# Mutational analysis of a nanobody designed against pyridoxamine 5'-phosphate oxidase

The target is a pyridoxamine 5'-phosphate oxidase from Chloroflexota, possibly one domain of the full protein.

Target sequence: MWSSARLTEYIQRRLLQEKIIWVATVRPNGAPHLTPVWFVWHADRLYICISPTSRKARNLASNPRVALSLEDGRNVVIVEGVAEPANSEERASVAALFLDKYDWDILTDTTYTLLLRIVPEKFMAWGDEAQAEQNKKEVDKR

The site combines a loop and helix running from Pro52 to Pro64, a stretch from Ala83 to Arg91, and a largely strand segment from Thr113 to Arg117. The binder is a nanobody of 114 residues, numbered sequentially along the chain rather than by an antibody scheme.

Starting binder: QVQLVETGGGLVQPGGSLRLSCTASGFSVSDYDMTWYRQAPGKQRELVAVIGVSGGNTNYTDSVRGRFTISRDNTKNMVYLQMNSLKPEDTAVYYCNVFVGTSWGQGTQVTVSS

Here is the predicted structure of the unmutated complex.
């Protein structure tokens, strides 16, 4: 008996714990672009800071859709969603999280000055850990 | 409800100056990283300048650094782009927005031509 609630809990634990996520964006000509970023998971949103002169920033200016993957190819977590502007209140809220996770003060950084909120539309997860989370439900039934 | 109205464009000679203005409504510019973009004929819209929520944290694409200055007036809910030493390659429609915003104004045409 599988439960989407358990898979959601598993995905959120991975997003809280993992340090690197790879972000795919689309160039104006349709070509893919893929780079690793630091991120925090907060209030059912994923937050990243990027450089305003980066290819990511240029790609997102014309197409805000993203796909993201954690690093482990055996225990996969993929997020598909849309980048949205983050306001000053959100910036203050997530700054403590970036400091805790990376020892990085985003409020004083001069390079990665654009904060983005990624609104998930779809999660995908598979592998031995995801299966083990689902099997906990089977064992509890006994 | 989000509206952005760009003004101040026009025809100028190379080496000239223009000051673009952006009036925002439906949100406060003080709450967001604000940007100017431009789109030349046959090209994709590109990021030109950004000003952070603190107001002192600005950045520019390399082709305009040292010539353009982004600023804002939070009390008037406006963003500006001072454009000096204009070149023919600066010819484009200019737009302001929040970074990755989805509501666009009509833009203002800048044409640099002798």
């Amino acid at each position: 008996m599988w439960s989407s609630a358990r898979l959601t809990e598993y995905i959120q634990r991975r997003l809280l714990q993992e340090k690197i996520i790879w972000v795919a964006t689309v160039r104006p000509n349709g070509a893919p672009h893929l780079t690793p970023v630091w991120f925090v998971w907060h209030a059912d949103r994923l937050y990243i800071c990027i450089s305003p002169t980066s290819r990511k920033a240029r790609n997102l200016a014309s197409n805000p859709r993203v796909a993201l993957s954690l690093e482990d190819g055996r225990n996969v977590v993929i997020v598909e969603g849309v980048a949205e502007p983050a306001n000053s209140e959100e910036r203050a809220s997530v700054a403590a999280l970036f400091l805790d996770k990376y020892d990085w003060d985003i409020l004083t950084d001069t390079t990665y000055t654009l904060l983005l909120r990624i609104v998930p539309e779809k999660f995908m997860a598979w592998g031995d850990e995801a299966q083990a989370e689902q099997n906990k439900k089977e064992v509890d039934k006994r | 409800q989000v509206q952005l109205v760009e003004t101040g464009g026009g025809l100028v000679q190379p080496g000239g100056s223009l000051r673009l203005s952006c009036t925002a409504s439906g949100f406060s510019v003080s709450d967001y990283d604000m940007t100017w973009y431009r789109q030349a004929p046959g090209k994709q819209r590109e990021l030109v300048a950004v000003i952070g929520v603190s107001g002192g944290n600005t950045n520019y694409t390399d082709s305009v650094r040292g010539r353009f200055t982004i600023s804002r007036d939070n009390t008037k809910n406006m963003v500006y782009l001072q454009m000096n030493s204009l070149k023919p390659e600066d010819t484009a429609v200019y737009y302001c927005n929040v970074f990755v915003g989805t509501s666009w104004g009509q833009g203002t045409q800048v044409t640099v031509s002798s």

All structures and outcomes here are computed, and none is measured. Each variant mutates the reference, meaning the best binder so far, and is compared with it. The reference changes only where stated.

## Y32D, D33S and F99A

Put simply, Y32D, D33S and F99A are predicted to make the binder grip far less tightly. No reliable pose emerges. In the reference, CDR1 Tyr32 lies against target Pro85, Ala86 and Asn87, and Asp33 forms a salt bridge with target Arg91. CDR3 Phe99 meets target Ile50, Ala57, Leu114 and Leu116. Removing both rings probably sacrifices much hydrophobic contact.

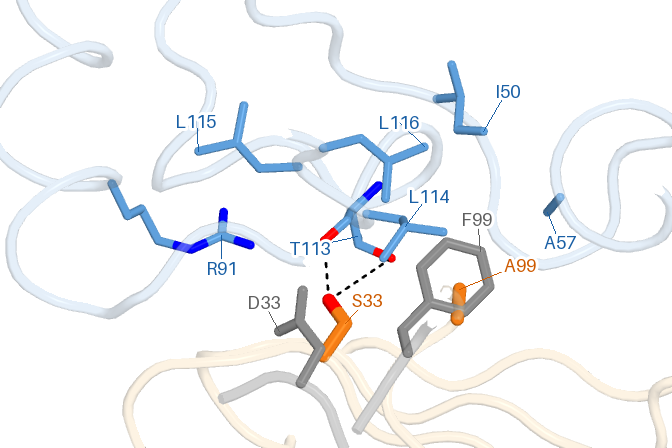
F99A and D33S near target Arg91, Leu114 and Leu116, with old side chains gray, new ones orange and target residues blue. Dashes in these pictures mark polar contacts in a single prediction; some don't hold up in repeat predictions, and the text doesn't count them.

## V98I, F99P and G101S

Following the CDR3 mutations V98I, F99P and G101S, the target is expected to be bound worse. Binder Val98 originally rests on target Pro85, which Gly101 only grazes. The new placement is uncertain, but proline is unlikely to fill the hydrophobic space that binder Phe99 occupies.

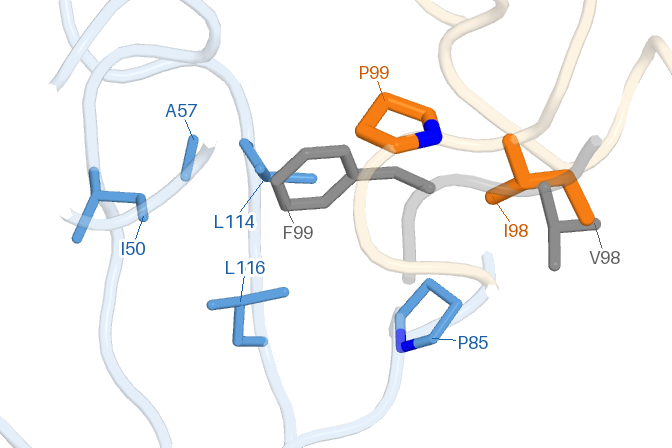
F99P and V98I with target Pro85, Leu114 and Leu116.

## V53L and N59T

The predicted outcome of V53L and N59T, both in CDR2, is a gain in binding. Binder Val53 scarcely reaches target Ser88 and Arg91, whereas the longer leucine packs against both, a plausible source of the gain. Binder Thr59 retains asparagine's contact with target Pro52, and binder Phe99 loses target Ile50. This variant becomes the reference.

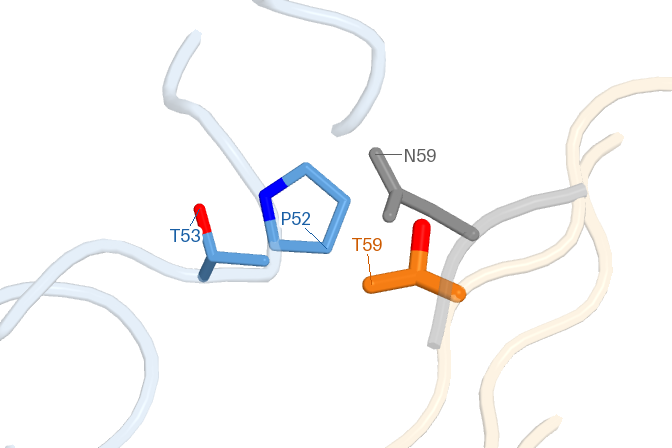
N59T beside target Pro52 and Thr53.

## D31N, Y32H and L53N

D31N, Y32H and L53N are predicted to loosen binding greatly. In the reference, CDR1 Asp31 hydrogen-bonds to target Ser88, including backbone to backbone. Histidine and asparagine at positions 32 and 53 replace packing surfaces with more polar groups, which may matter, although no dependable pose is available.

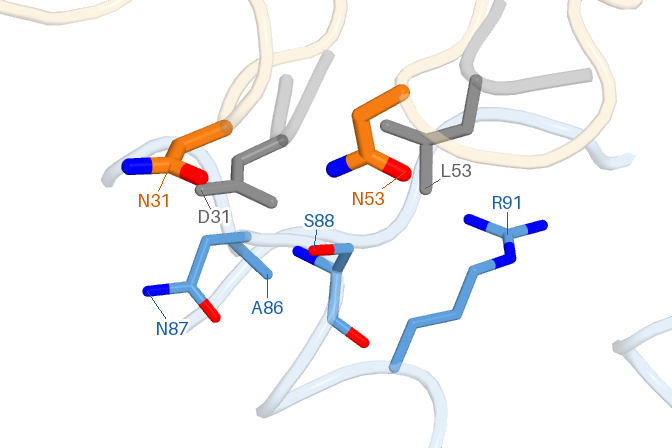
D31N and L53N near target Asn87, Ser88 and Arg91.

## Y32E, V98F and V100A

Following Y32E, V98F and V100A, much poorer binding is expected. All three original residues touch target Pro85, and binder Val100 also meets target Leu60 and Glu84. The variant cannot be placed confidently. Added charge, added bulk and lost packing around one proline could each contribute.

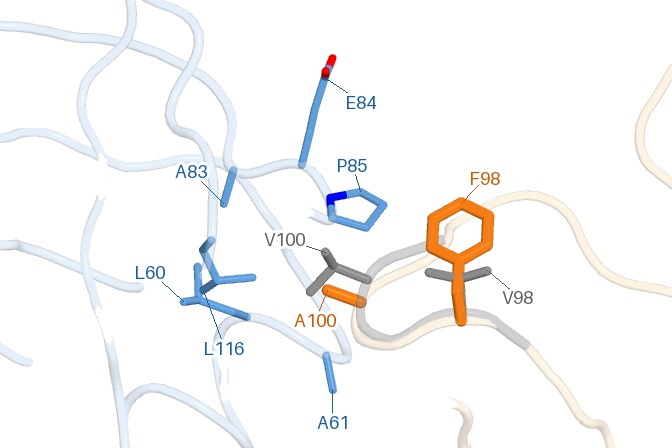
V100A and V98F laid onto the earlier pose, near target Leu60, Glu84 and Pro85.

## Y32F, D33S and T59S

The computed outcome of Y32F, D33S and T59S is a loss of binding. Binder Phe32 and Ser59 keep their predecessors' contacts. Binder Ser33, however, gives up the salt bridge to target Arg91 and only brushes target Thr113 and Leu114. Serine may be too short here, though its effect is not isolated.

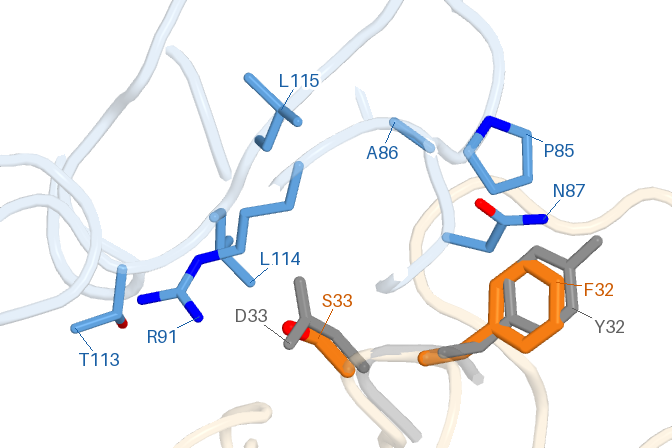
Y32F and D33S near target Pro85, Arg91 and Leu114.

## V98L, V100P and T102K

Put simply, V98L, V100P and T102K make the modelled binder hold the target far more tightly. Binder Pro100 gives up valine's contact with target Leu60, keeps Glu84 and Pro85, and adds Pro64, Ala83 and Leu116. Its ring may also stiffen CDR3 in a suitable shape.

Binder Leu98 stays on target Pro85. Binder Lys102, replacing a threonine without steady contacts, joins it there despite the like charge of nearby target Arg117. Binder Phe99 gains target Leu60 and Ala61. All three mutations enter the reference.

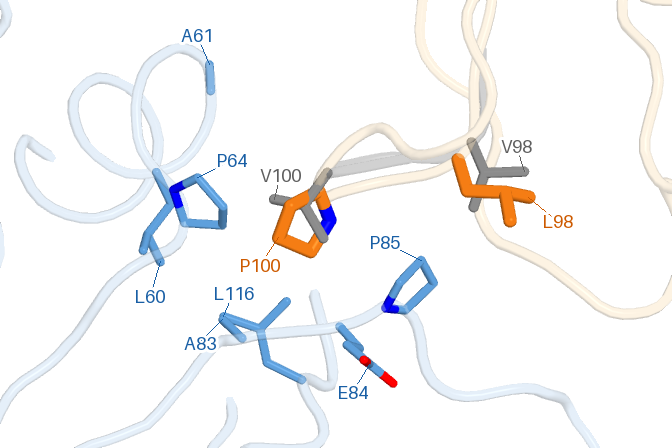
V100P and V98L among target Pro64, Ala83, Glu84, Pro85 and Leu116.

## D31N, D33E and T59F

Following D31N, D33E and T59F, the target is predicted to be bound less well. Binder Asn31 and Glu33 preserve the aspartates' interactions, Phe59 adds target Thr53, and Lys102 gains a salt bridge to target Glu84. Framework Gln44 loses a hydrogen bond to target Ser62, but the contacts do not clearly explain the decline.

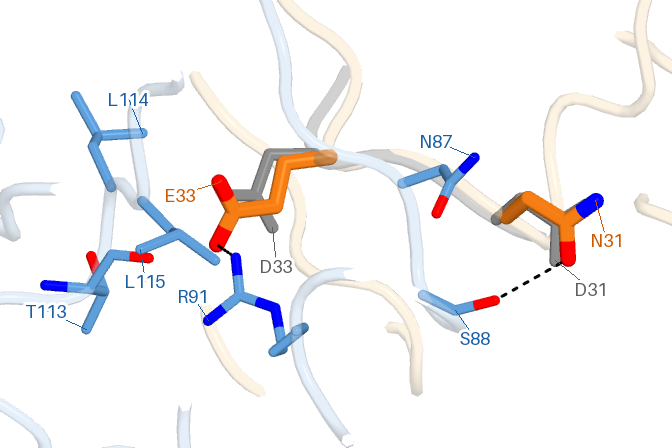
D33E and D31N near target Ser88, Arg91 and Leu114.

## Y32S and P100L

The expected outcome of Y32S and P100L is a large loss of binding. Binder Ser32 makes no steady contact, and Leu100 trades target Pro64 and Leu116 for Leu60 and Ala61. Binder Asp31 loses its backbone bond to target Ser88, while framework Tyr37 and Gln44 lose interactions with target Ala61 and Ser62, suggesting a broadly disturbed fit.

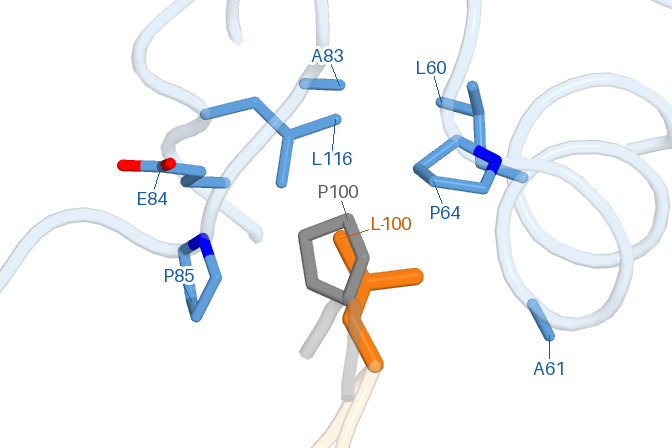
P100L among target Leu60, Ala61, Pro64 and Leu116.

## D31V, D33E and K102L

D31V, D33E and K102L are predicted to weaken binding sharply, and no trustworthy pose results. Valine cannot hydrogen-bond through its side chain near target Ser88, and leucine removes a positive charge near target Glu84. Either could matter, as could the longer acid facing target Arg91.

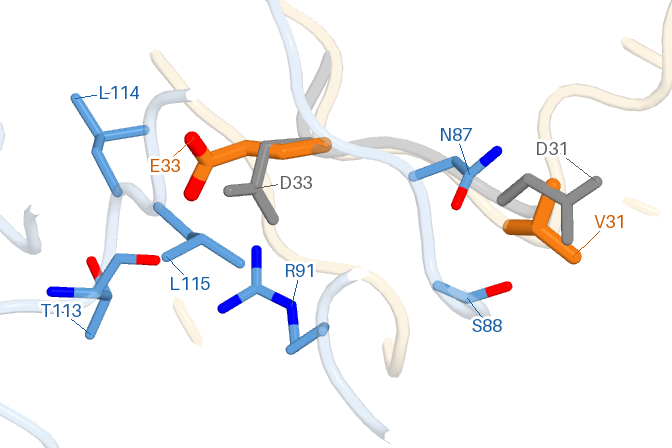
D33E and D31V laid onto the earlier pose, near target Ser88 and Arg91.

## S54G, T59N and P100L

Following S54G, T59N and P100L, modelled binding is far worse. Binder position 54 has no steady contact either way, and Asn59 stays on target Pro52. Leu100 gains target Leu60 but loses Pro64 and Pro85. Binder Asn57 gains target Thr113, while Phe99 leaves target Leu60 and Gln44 leaves target Ser62. Losing the proline is the likeliest cause.

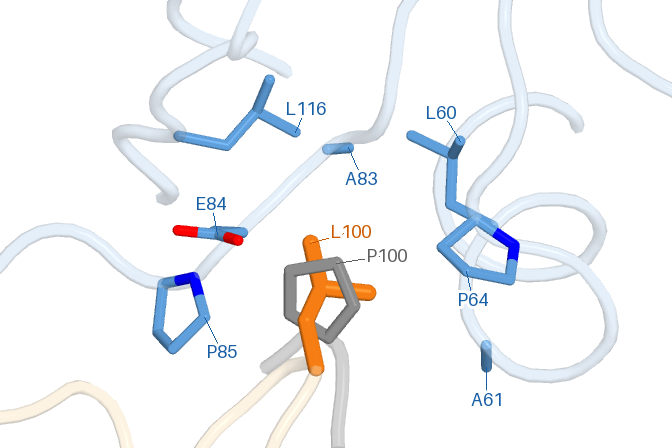
P100L near target Leu60, Pro64 and Pro85.

## Y32S and T59W

The predicted outcome of Y32S and T59W is a steep fall in binding. Serine again removes the ring covering target Pro85 to Asn87, and tryptophan may crowd target Pro52. Without a credible pose, both explanations remain tentative.

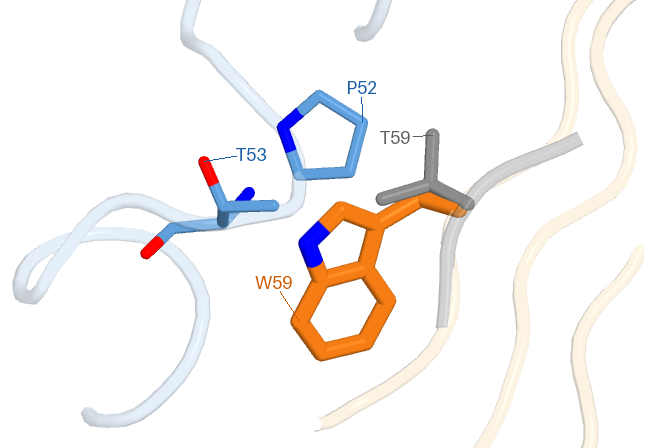
T59W laid onto the earlier pose, beside target Pro52 and Thr53.

## Y32W, D33N and V50I

Put simply, Y32W, D33N and V50I are expected to tighten binding. Binder Trp32 offers a broader ring to the same target loop. CDR2 Ile50 packs against target Pro52 and Leu114, which valine hardly reaches. Binder Asn33 keeps target Leu114 but forfeits the Arg91 salt bridge, while Lys102 gains one with target Glu84. Binder Gln44 loses its hydrogen bonds to target Pro28 and Ser62. Better packing may outweigh these losses, and the variant becomes the reference.

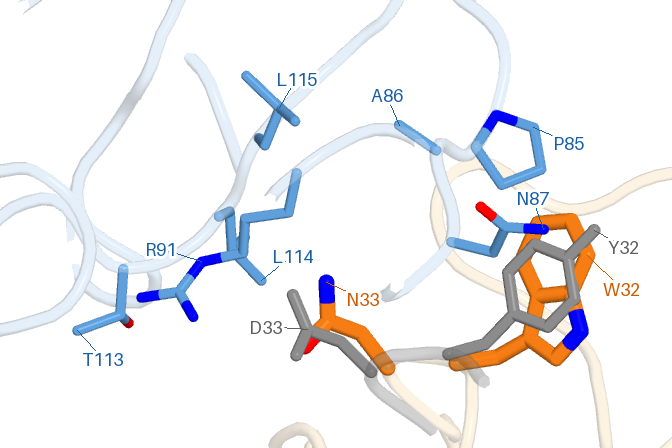
Y32W and D33N near target Pro85, Asn87, Arg91 and Leu114.

## D31G, F99Y and P100K

Following D31G, F99Y and P100K, far weaker binding is predicted, with no well-defined pose. Glycine removes the side chain beside target Ser88. Tyrosine and lysine bring a hydroxyl and a charge toward the nonpolar surface around target Leu116, where burying either is probably costly.

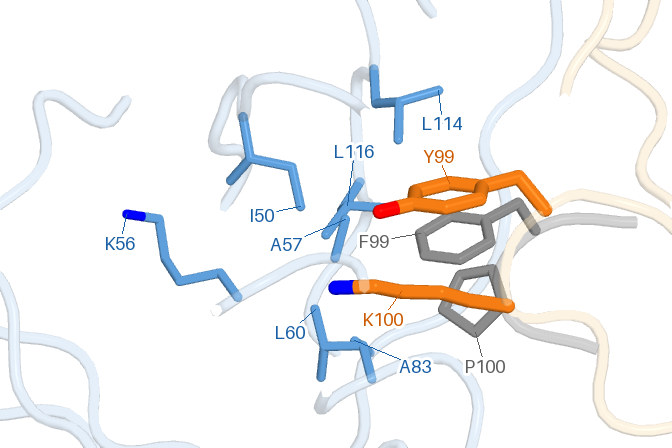
F99Y and P100K laid onto the earlier pose, near target Ala57, Leu60 and Leu116.

## W32Y, N33D and P100V

The computed outcome of the reversions W32Y, N33D and P100V is a large loss of binding. Binder Tyr32 keeps the loop contacts and Asp33 restores the salt bridge to target Arg91. Val100, however, exchanges target Ala83 and Leu116 for Leu60, and binder Lys102 shifts from target Pro85 onto Glu84. The restored bridge evidently does not compensate.

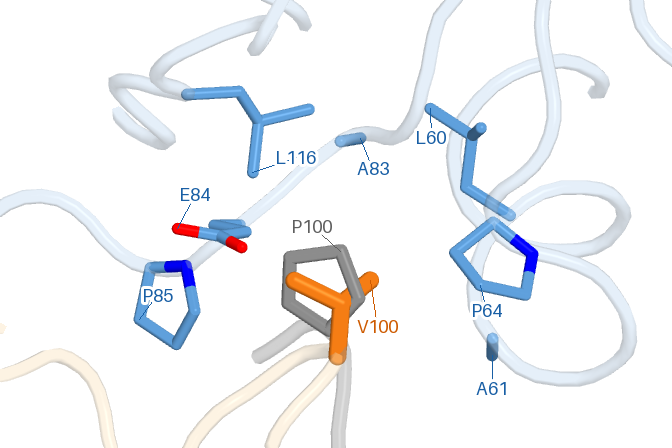
P100V near target Leu60, Ala83 and Leu116.

## S28T, S30K and P100L

S28T, S30K and P100L are predicted to make the binder hold much less tightly. Neither CDR1 position has a steady contact before or after. Binder Leu100 loses target Leu116, and Lys102 leaves target Pro85. With the other mutations outside the interface, this is the clearest evidence for proline at position 100.

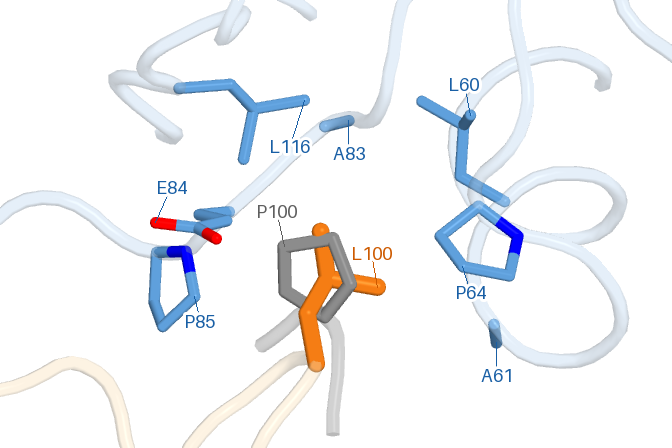
P100L near target Ala83, Pro85 and Leu116.

## W32Y, L53V and P100V

Following W32Y, L53V and P100V, the target is expected to be bound far worse. Binder Tyr32 keeps its contacts, but Val53 withdraws from target Arg91 and only skims Ser88. Val100 again loses target Ala83 and Leu116, and binder Lys102 loses target Pro85. Binder Gln44 regains a hydrogen bond to the backbone of target Pro28, apparently too little to offset the lost packing.

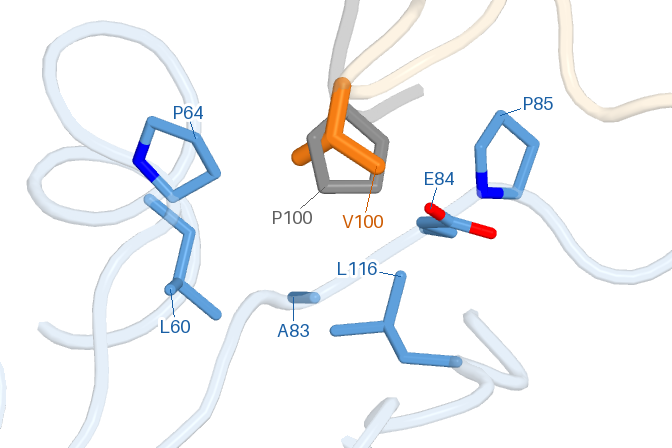
P100V with target Leu60, Ala83, Pro85 and Leu116.

## The resulting binder and the target's preferences

The best design carries Y32W, D33N, V50I, V53L, N59T, V98L, V100P and T102K. It is predicted to bind far better than the starting nanobody, through a confidently modelled interface.

Final binder: QVQLVETGGGLVQPGGSLRLSCTASGFSVSDWNMTWYRQAPGKQRELVAIIGLSGGNTTYTDSVRGRFTISRDNTKNMVYLQMNSLKPEDTAVYYCNLFPGKSWGQGTQVTVSS

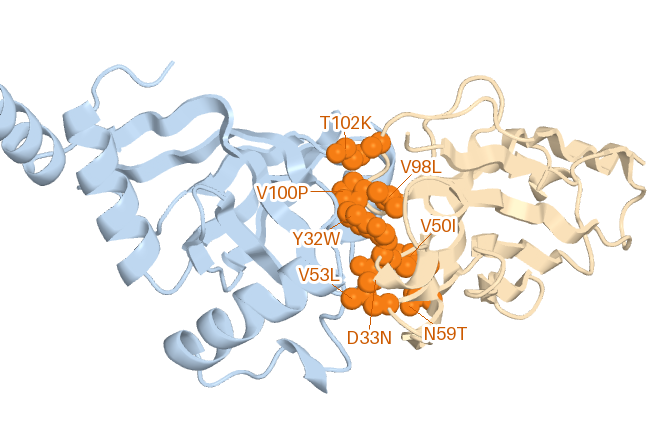
The final complex, with the target pale blue, the binder pale orange and side chains differing from the start as orange spheres.

The predictions favor a largely hydrophobic interface centered on CDR3. Binder Pro100, against target Ala83 to Pro85 and Leu116, is best supported, since every variant replacing it fares far worse. Phe99 suits the patch formed by target Ala57, Ala61, Leu114 and Leu116. Leu98 and Lys102 both meet target Pro85, with the lysine also pairing with target Glu84.

In CDR1, the predictions favor a large aromatic residue at 32 and aspartate at 31, facing target Ser88. Position 33 accepts a neutral asparagine against target Leu114, so the Arg91 salt bridge appears dispensable. In CDR2, they favor aliphatic residues long enough to reach the target at 50 and 53, and a compact threonine at 59. Framework Tyr37 and Leu47 rest on target Ala61, and Gln44 on target Pro28.

The predictions disfavor small or polar residues at 32, bulky aromatics at 59, and replacement of Phe99 or Pro100. Because every variant combines mutations, each single-position preference remains an inference.